The site on this target, a nuclear transport factor 2 family protein from Pseudomonadota, posed a problem of mixed chemistry. Its β-strands displayed hydrophobic side chains among small hydroxyl groups and charged residues, so a binder had to cover nonpolar surface while accommodating the polar groups beside it. The starting design, a 72-residue minibinder, met these strands mainly through two helices. All structures were computed, and every statement about binding is a prediction drawn from the modelled interface, not a measurement.

Target sequence: PVFLATAVVIAGDGSVITGRDAILAAFASQFADPGFGGYVRTPERIEVDAAGDRAAEQGRGTAGWKDAPSEWGPYLAVWRRVTGQWMIESETFVTLS

Starting binder sequence: MSKEEKAKKVLELLKKFLENTGIEILKSKVRINDDGNPVIELHFKDKDKAIEEVLKANLKENKIELKIIYEQ

Modelled complex:
Amino acid sequence: PVFLATAVVIAGDGSVITGRDAILAAFASQFADPGFGGYVRTPERIEVDAAGDRAAEQGRGTAGWKDAPSEWGPYLAVWRRVTGQWMIESETFVTLS
Amino acid sequence: MSKEEKAKKVLELLKKFLENTGIEILKSKVRINDDGNPVIELHFKDKDKAIEEVLKANLKENKIELKIIYEQ
């Protein structure tokens, strides 16, 4: 996905990553870990506002690790449509029960 | 960790998530209802059906009830 310059990602441990560059660096660092197998998002509900320029999303993601079972986690995201492109404005990986 | 403690942690994540979206949360709290289930209460300035729907769906996965109150 593409992130807004002002985007925020809240990781499941509560840590906050602010800004596109920091978010991309954090993802690059995680993908450089030889044990990491990737992350797949499965949207379950998407609600677009009446103006058609903001979307709220609820879904579940799966993180893969070579030497461990896949992890499931619900997530929330808000997207903005900027110059015809949808970009993430805010995303959080909410605590599992 | 108790159900109430887990719900408080979820509330803190939600507040951080929502703050960057321009949504103003006027008040928030966690309570336990008469059935012993955690409830997150959020007081919003303006009605936002899209946000309400995705928050409700997400919290259902965590067995947390959502109560949204619009302050007008």
């Amino acid at each position: 996905p593409v992130f807004l310059a002002t985007a925020v990602v809240i990781a499941g441990d509560g840590s906050v990553i602010t800004g596109r560059d920091a978010i991309l660096a954090a993802f690059a660092s995680q993908f450089a870990d030889p044990g990491f197998g990737g992350y797949v998002r499965t949207p379950e509900r998407i609600e677009v506002d009446a103006a058609g320029d903001r979307a709220a999303e609820q879904g579940r993601g799966t993180a893969g690790w070579k030497d461990a079972p896949s992890e499931w986690g619900p997530y929330l995201a808000v997207w903005r449509r900027v110059t015809g492109q949808w970009m993430i404005e805010s995303e959080t990986f909410v605590t599992l029960s | 960790m108790s159900k109430e403690e887990k719900a408080k942690k979820v509330l803190e994540l939600l507040k951080k998530f929502l703050e960057n979206t321009g949504i103003e949360i006027l008040k928030s709290k966690v309570r336990i209802n008469d059935d012993g289930n955690p409830v997150i209460e959020l007081h919003f300035k303006d009605k936002d059906k899209a946000i309400e729907e995705v928050l409700k769906a997400n919290l259902k996965e965590n067995k947390i009830e959502l109560k949204i109150i619009y302050e007008q």

The first design made the swap N58M in helix 2 of the binder, where asparagine had rested against target L76 and V94. It was predicted to bind about as tightly as the start. Methionine kept target L76 but traded V94 for P74, and binder V10 and V54 each lost a contact, so any gain may have been offset. The swap was not kept.

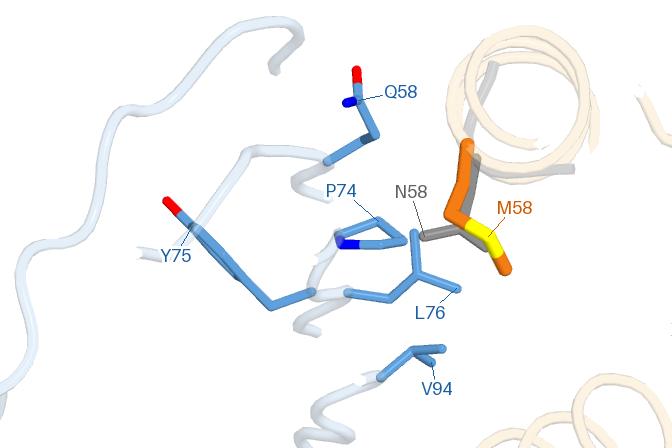
The N58M swap near target P74, L76 and V94, with the old side chain in gray, the new one in orange and target residues in blue. These views use one predicted model apiece and draw its polar contacts as dashes; a bond that most other predictions lack is treated as absent in the text.

In helix 1, F17Y altered a phenylalanine that lay across target L76, A77, V78, S90, E91 and T92. This design was expected to be a far weaker binder, and it could not be placed on the target with confidence. No contacts were available to explain this, though the site may have lacked room or a partner for a hydroxyl at the ring's tip.

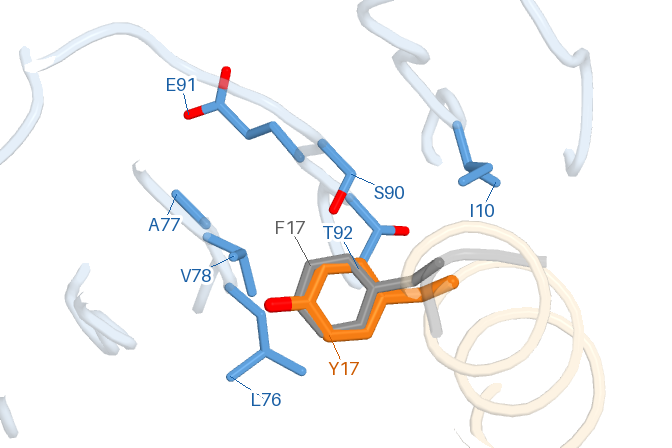
The F17Y swap among target L76, V78, S90 and T92.

A50P and N58W came together, replacing an alanine next to target E47 and the asparagine on target L76 and V94. Predicted binding was essentially unchanged. Proline still touched target E47, while tryptophan spread over target Q58, P74, Y75 and L76 and hydrogen-bonded to the P74 backbone. Contacts lost by binder V10 and K16 may have cancelled the benefit.

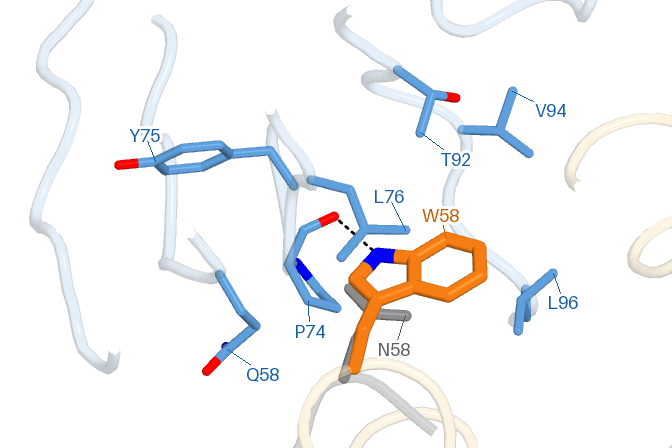
The N58W swap beside target Q58, P74, Y75 and L76.

The next design combined A57S and E61L. The alanine had touched target Q58, and the glutamate had sat near the like charge of target E44. The pair was neither a better nor a poorer predicted binder. Serine added a hydrogen bond to target R45 and leucine lay against target R60 and P74, suggesting that the original repulsion had cost little.

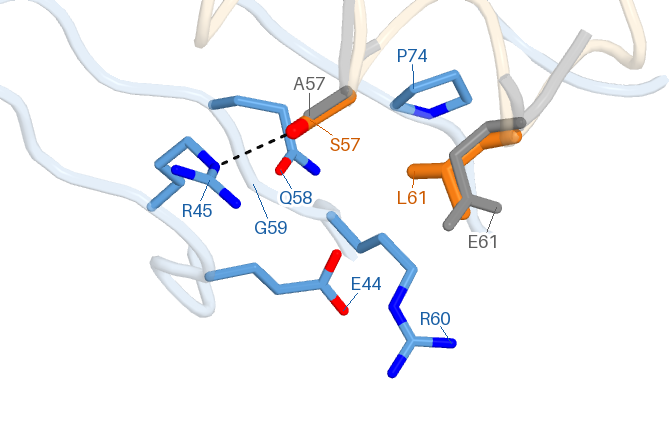
The E61L and A57S swaps near target E44, R45, Q58, R60 and P74.

E53R reversed the charge of a residue that formed a salt bridge with target R45 and touched target E47. The design was expected to bind about as well as the start. Arginine now paired with target E47 while facing the like charge of R45. With an acid and a base side by side on the target, either sign could apparently find a partner.

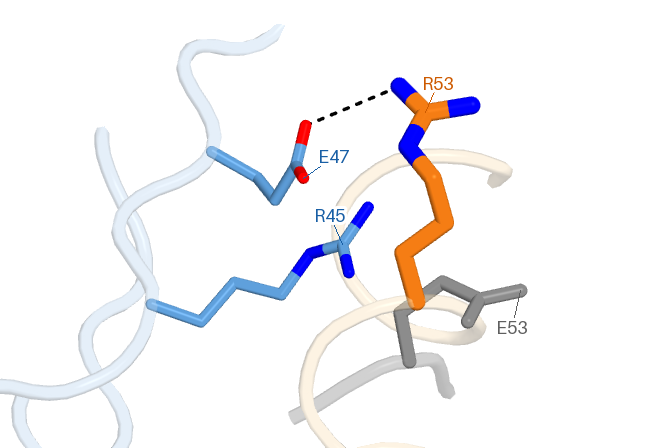
The E53R swap beside target R45 and E47.

N20F and E53F replaced two polar residues with aromatic rings. The asparagine had touched target V8 and hydrogen-bonded to the backbone of target T6 and E89, and the glutamate had paired with target R45. The result was a much poorer predicted binder, with no reliable bound structure. Lost polar bonds or added bulk could have been responsible, and the effect could not be assigned to either swap.

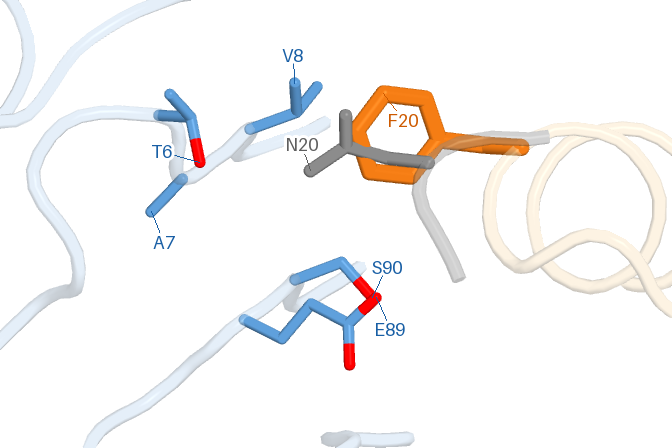
The N20F swap near target T6, V8, E89 and S90.

Another design paired T21G with V54I. The threonine had touched target V78 and bonded through its backbone to target R80, while the valine sat among target R45, A56, E57, Q58 and L76. The predicted strength of binding hardly moved. Glycine gave up V78 but kept the backbone bond, and isoleucine retained the valine's neighbours except R45, so the core packing probably survived.

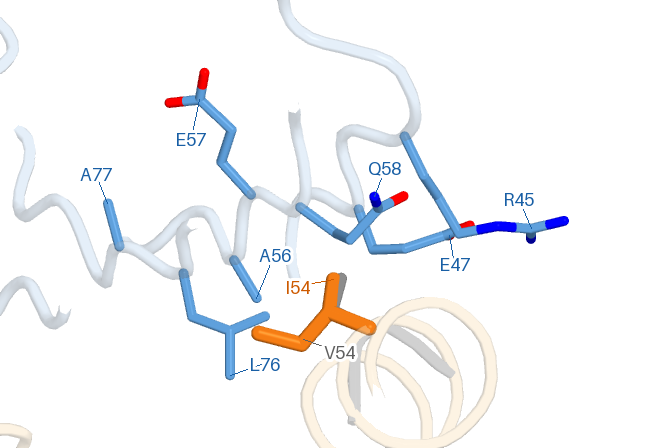
The V54I swap among target R45, A56, E57, Q58 and L76.

K16L and E61S removed a lysine that lay on target I10 and V16 and bonded to the target G14 backbone, along with the glutamate near target E44. This design was expected to be a comparable binder. Leucine held only target I10, and serine touched target P74. Neither charge seemed essential, although opposing effects could have cancelled.

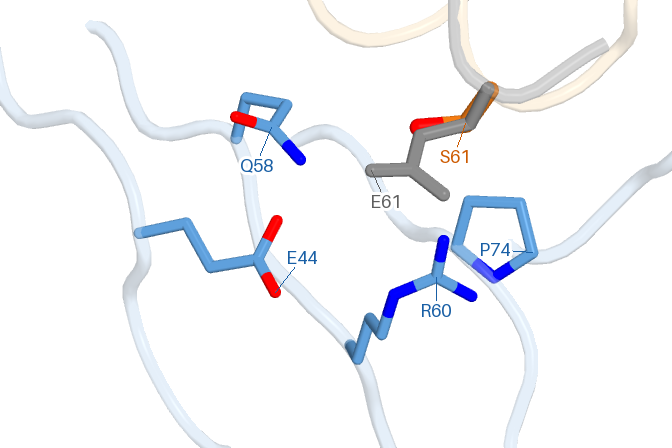
The E61S swap near target E44, R60 and P74.

The same lysine was changed in K16Q, this time alongside A57R at the alanine facing target Q58. The design was predicted to bind no more tightly and no more weakly. Glutamine kept only target I10, while arginine lay along target Q58 and R45 despite the latter's positive charge. Both positions probably had enough access to solvent to accept varied side chains.

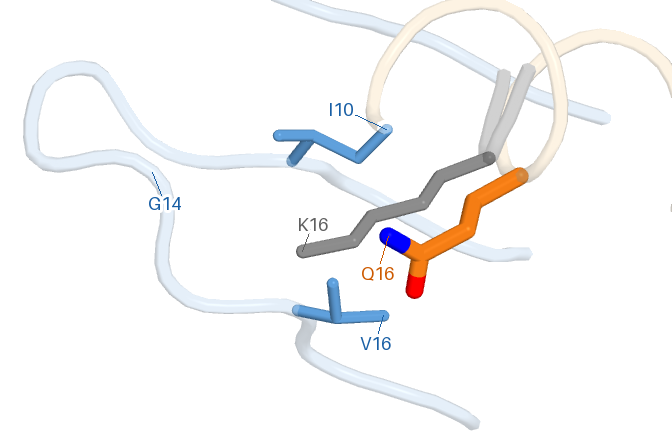
The K16Q swap near target I10, G14 and V16.

F17Q put a flexible amide in place of the ring that spanned target L76 to V78 and S90 to T92. The design was predicted to bind far more weakly. Glutamine hydrogen-bonded to target S90, T92 and the L76 backbone, but no longer covered A77 or V78, and binder V10 and L13 lost target V94. New polar bonds apparently could not replace a broad nonpolar face.

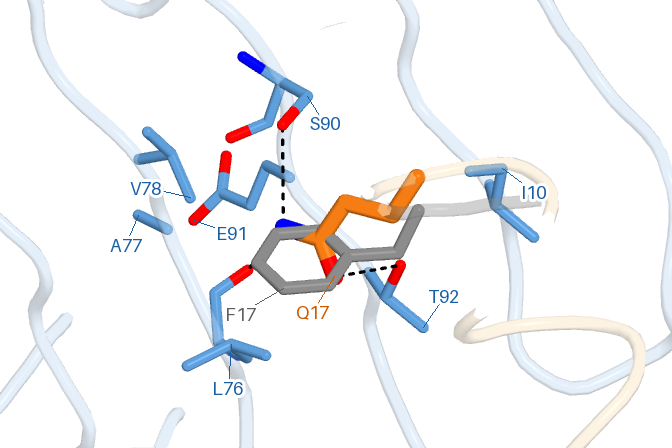
The F17Q swap among target L76, V78, S90 and T92.

N58L returned to the asparagine on target L76 and V94. Expected binding stayed level with the start, which remained the best design so far. Leucine kept both neighbours and added target P74, but binder V10 and V54 each lost a contact, as they had with methionine. Extra hydrophobicity here seemed insufficient in this setting.

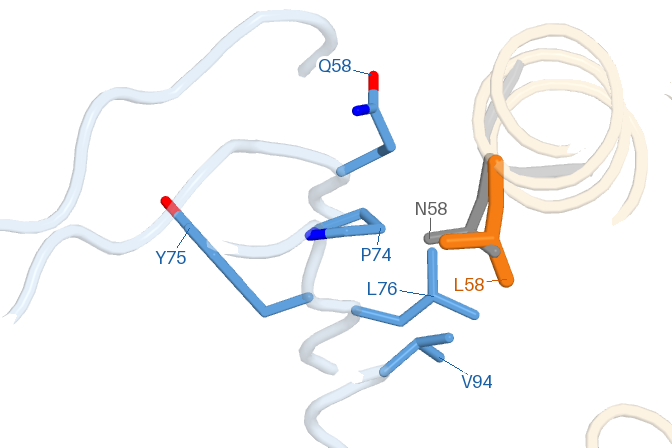
The N58L swap beside target P74, L76 and V94.

Two helix 1 swaps followed: L13H, at a leucine touching target V94, and T21V, at the threonine on target V78. This design was predicted to bind more tightly and became the best design so far, so both swaps were carried forward. Histidine lay against target I10, G12 and V94 and hydrogen-bonded to target T92 and the F93 backbone. Valine kept target V78 and added E89, while binder F17 and N20 lost some hydrogen bonds. A ring able both to pack and to bond plausibly suited this mixed surface, but neither swap was tested alone.

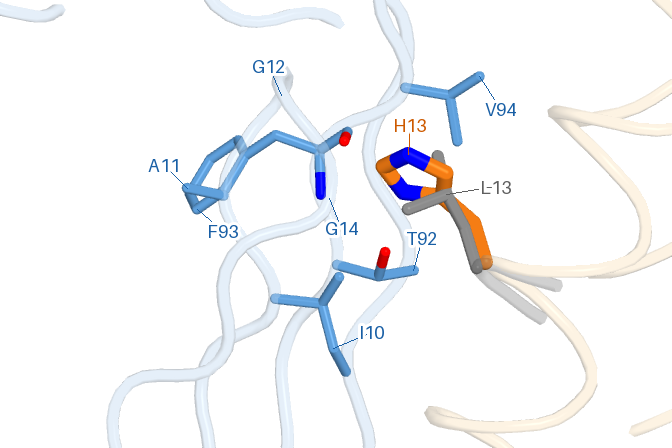
The L13H swap among target I10, G12, T92, F93 and V94.

N58M was then made on this new background, in which the asparagine touched only target L76. The design was expected to be a stronger binder, and it took over as the best design so far. Methionine again covered target P74 and L76, while binder M1 and K6 reached target L96 and binder K9 bonded to the target G12 backbone. The formerly neutral swap may have helped because it no longer sacrificed a contact with target V94, or because helix 1 now sat differently.

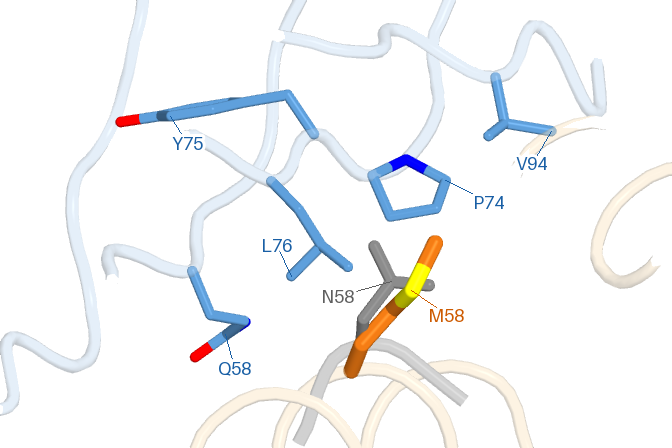
The N58M swap beside target P74, Y75 and L76.

L14I and F17W changed a leucine that only grazed target L76 and the phenylalanine lying between target L76 and T92. The predicted affinity matched that of the best design so far, and neither swap was kept. Isoleucine stayed peripheral, whereas tryptophan preserved the ring's packing and hydrogen-bonded to the backbone of target L76 and S90. Unlike glutamine it retained an aromatic face, and its polar group was placed differently from tyrosine's, which may explain the tolerance.

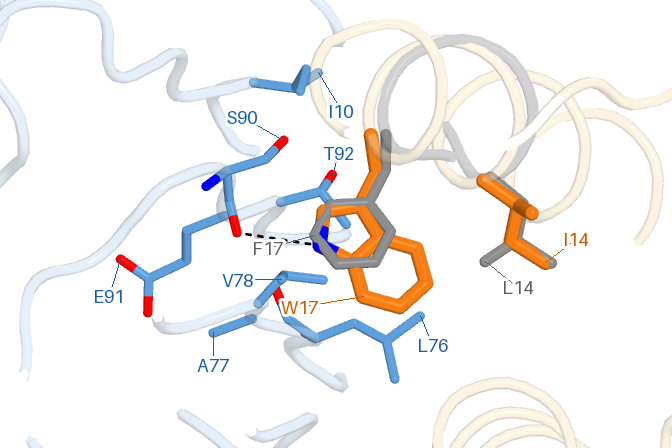
The F17W and L14I swaps near target L76, V78, S90 and T92.

K6S and V21P replaced the lysine on target L96 and the valine on target V78 and E89. The outcome was a poorer predicted binder. Serine made no lasting contact, and binder V10 also lost target L96, although proline kept the valine's neighbours and added target S90. Either the reduced cover of L96 or a proline-induced distortion of helix 1 could have been the cause.

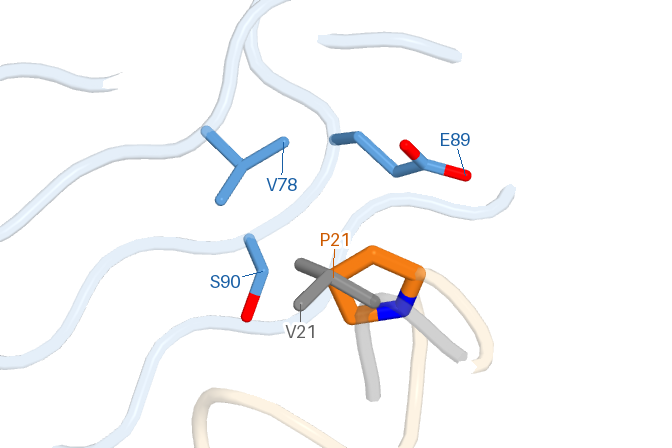
The V21P swap beside target V78, E89 and S90.

M58R introduced a charge where methionine had lain on target P74 and L76. It was predicted to bind more weakly than the best design so far. Arginine touched the same residues, but binder N62 lost target P74, and binder K9 and N20 each lost a hydrogen bond. A guanidinium group with no acidic partner probably suited this nonpolar patch less well.

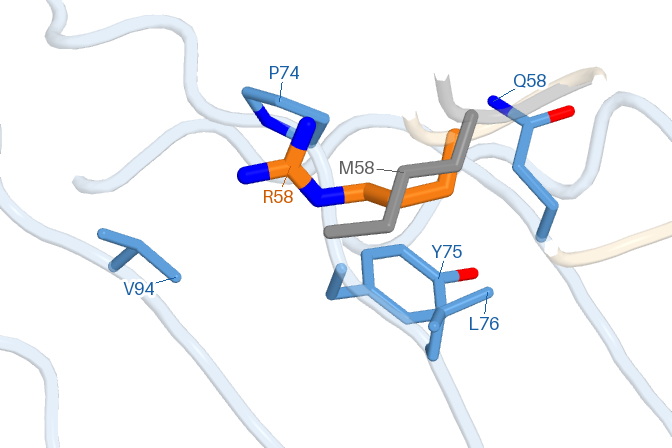
The M58R swap beside target P74, Y75 and L76.

D48V and A50V changed a loop aspartate that formed a salt bridge with target R54 and the alanine beside target E47. This design was expected to be a weaker binder. The valine at binder position 48 found no steady partner, while that at position 50 touched target E47, D49 and A56. Loss of the salt bridge was a plausible cause, though so was placing a larger nonpolar group among acids.

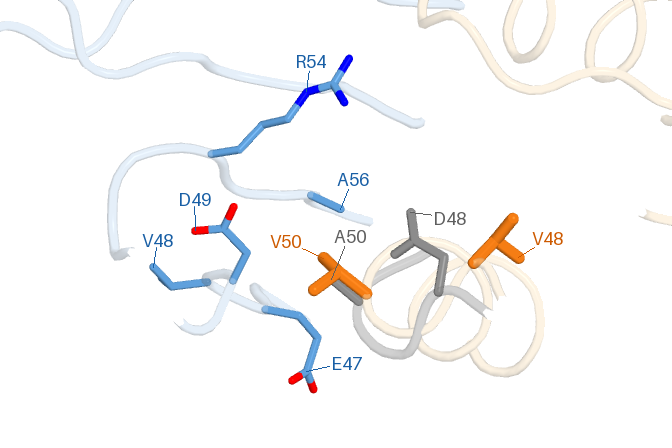
The A50V and D48V swaps near target E47, D49, R54 and A56.

The best design overall therefore carried L13H, T21V and N58M. It was predicted to bind far more tightly than the start, with a confidently modelled interface.

Final binder sequence: MSKEEKAKKVLEHLKKFLENVGIEILKSKVRINDDGNPVIELHFKDKDKAIEEVLKAMLKENKIELKIIYEQ

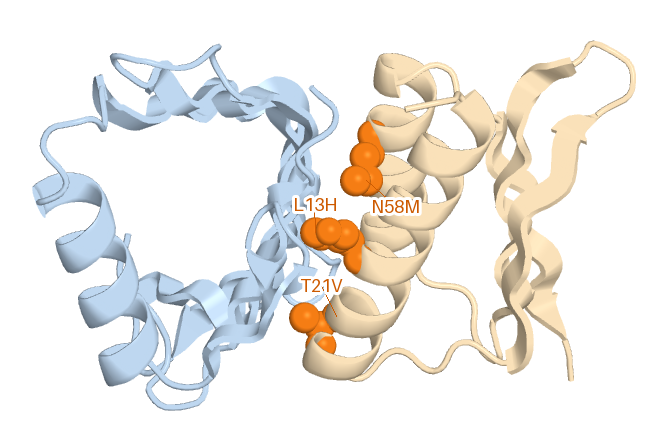
The whole final complex, with the target in pale blue, the binder in pale orange and the side chains that differ from the start as orange spheres.

Taken together, the predictions favored an aromatic anchor at binder position 17, over target L76, V78 and S90 to T92. Phenylalanine served, and tryptophan was tolerated alongside L14I. They favored histidine at binder position 13, bonding to target T92 and F93, together with valine at position 21 on target V78. With that pair present, they preferred methionine at position 58 against target P74 and L76. Binder positions 16, 57 and 61 accepted varied side chains, position 53 took either charge, and position 54 accommodated valine or isoleucine.

The clearest things to avoid, by prediction, were tyrosine or glutamine at binder position 17 and arginine at position 58. Evidence from paired swaps, which was less certain, favored keeping binder K6 on target L96, binder N20 near target S90 and the salt bridge from binder D48 to target R54. It also argued for caution with proline at binder position 21, valine at position 50 and phenylalanine at positions 20 and 53.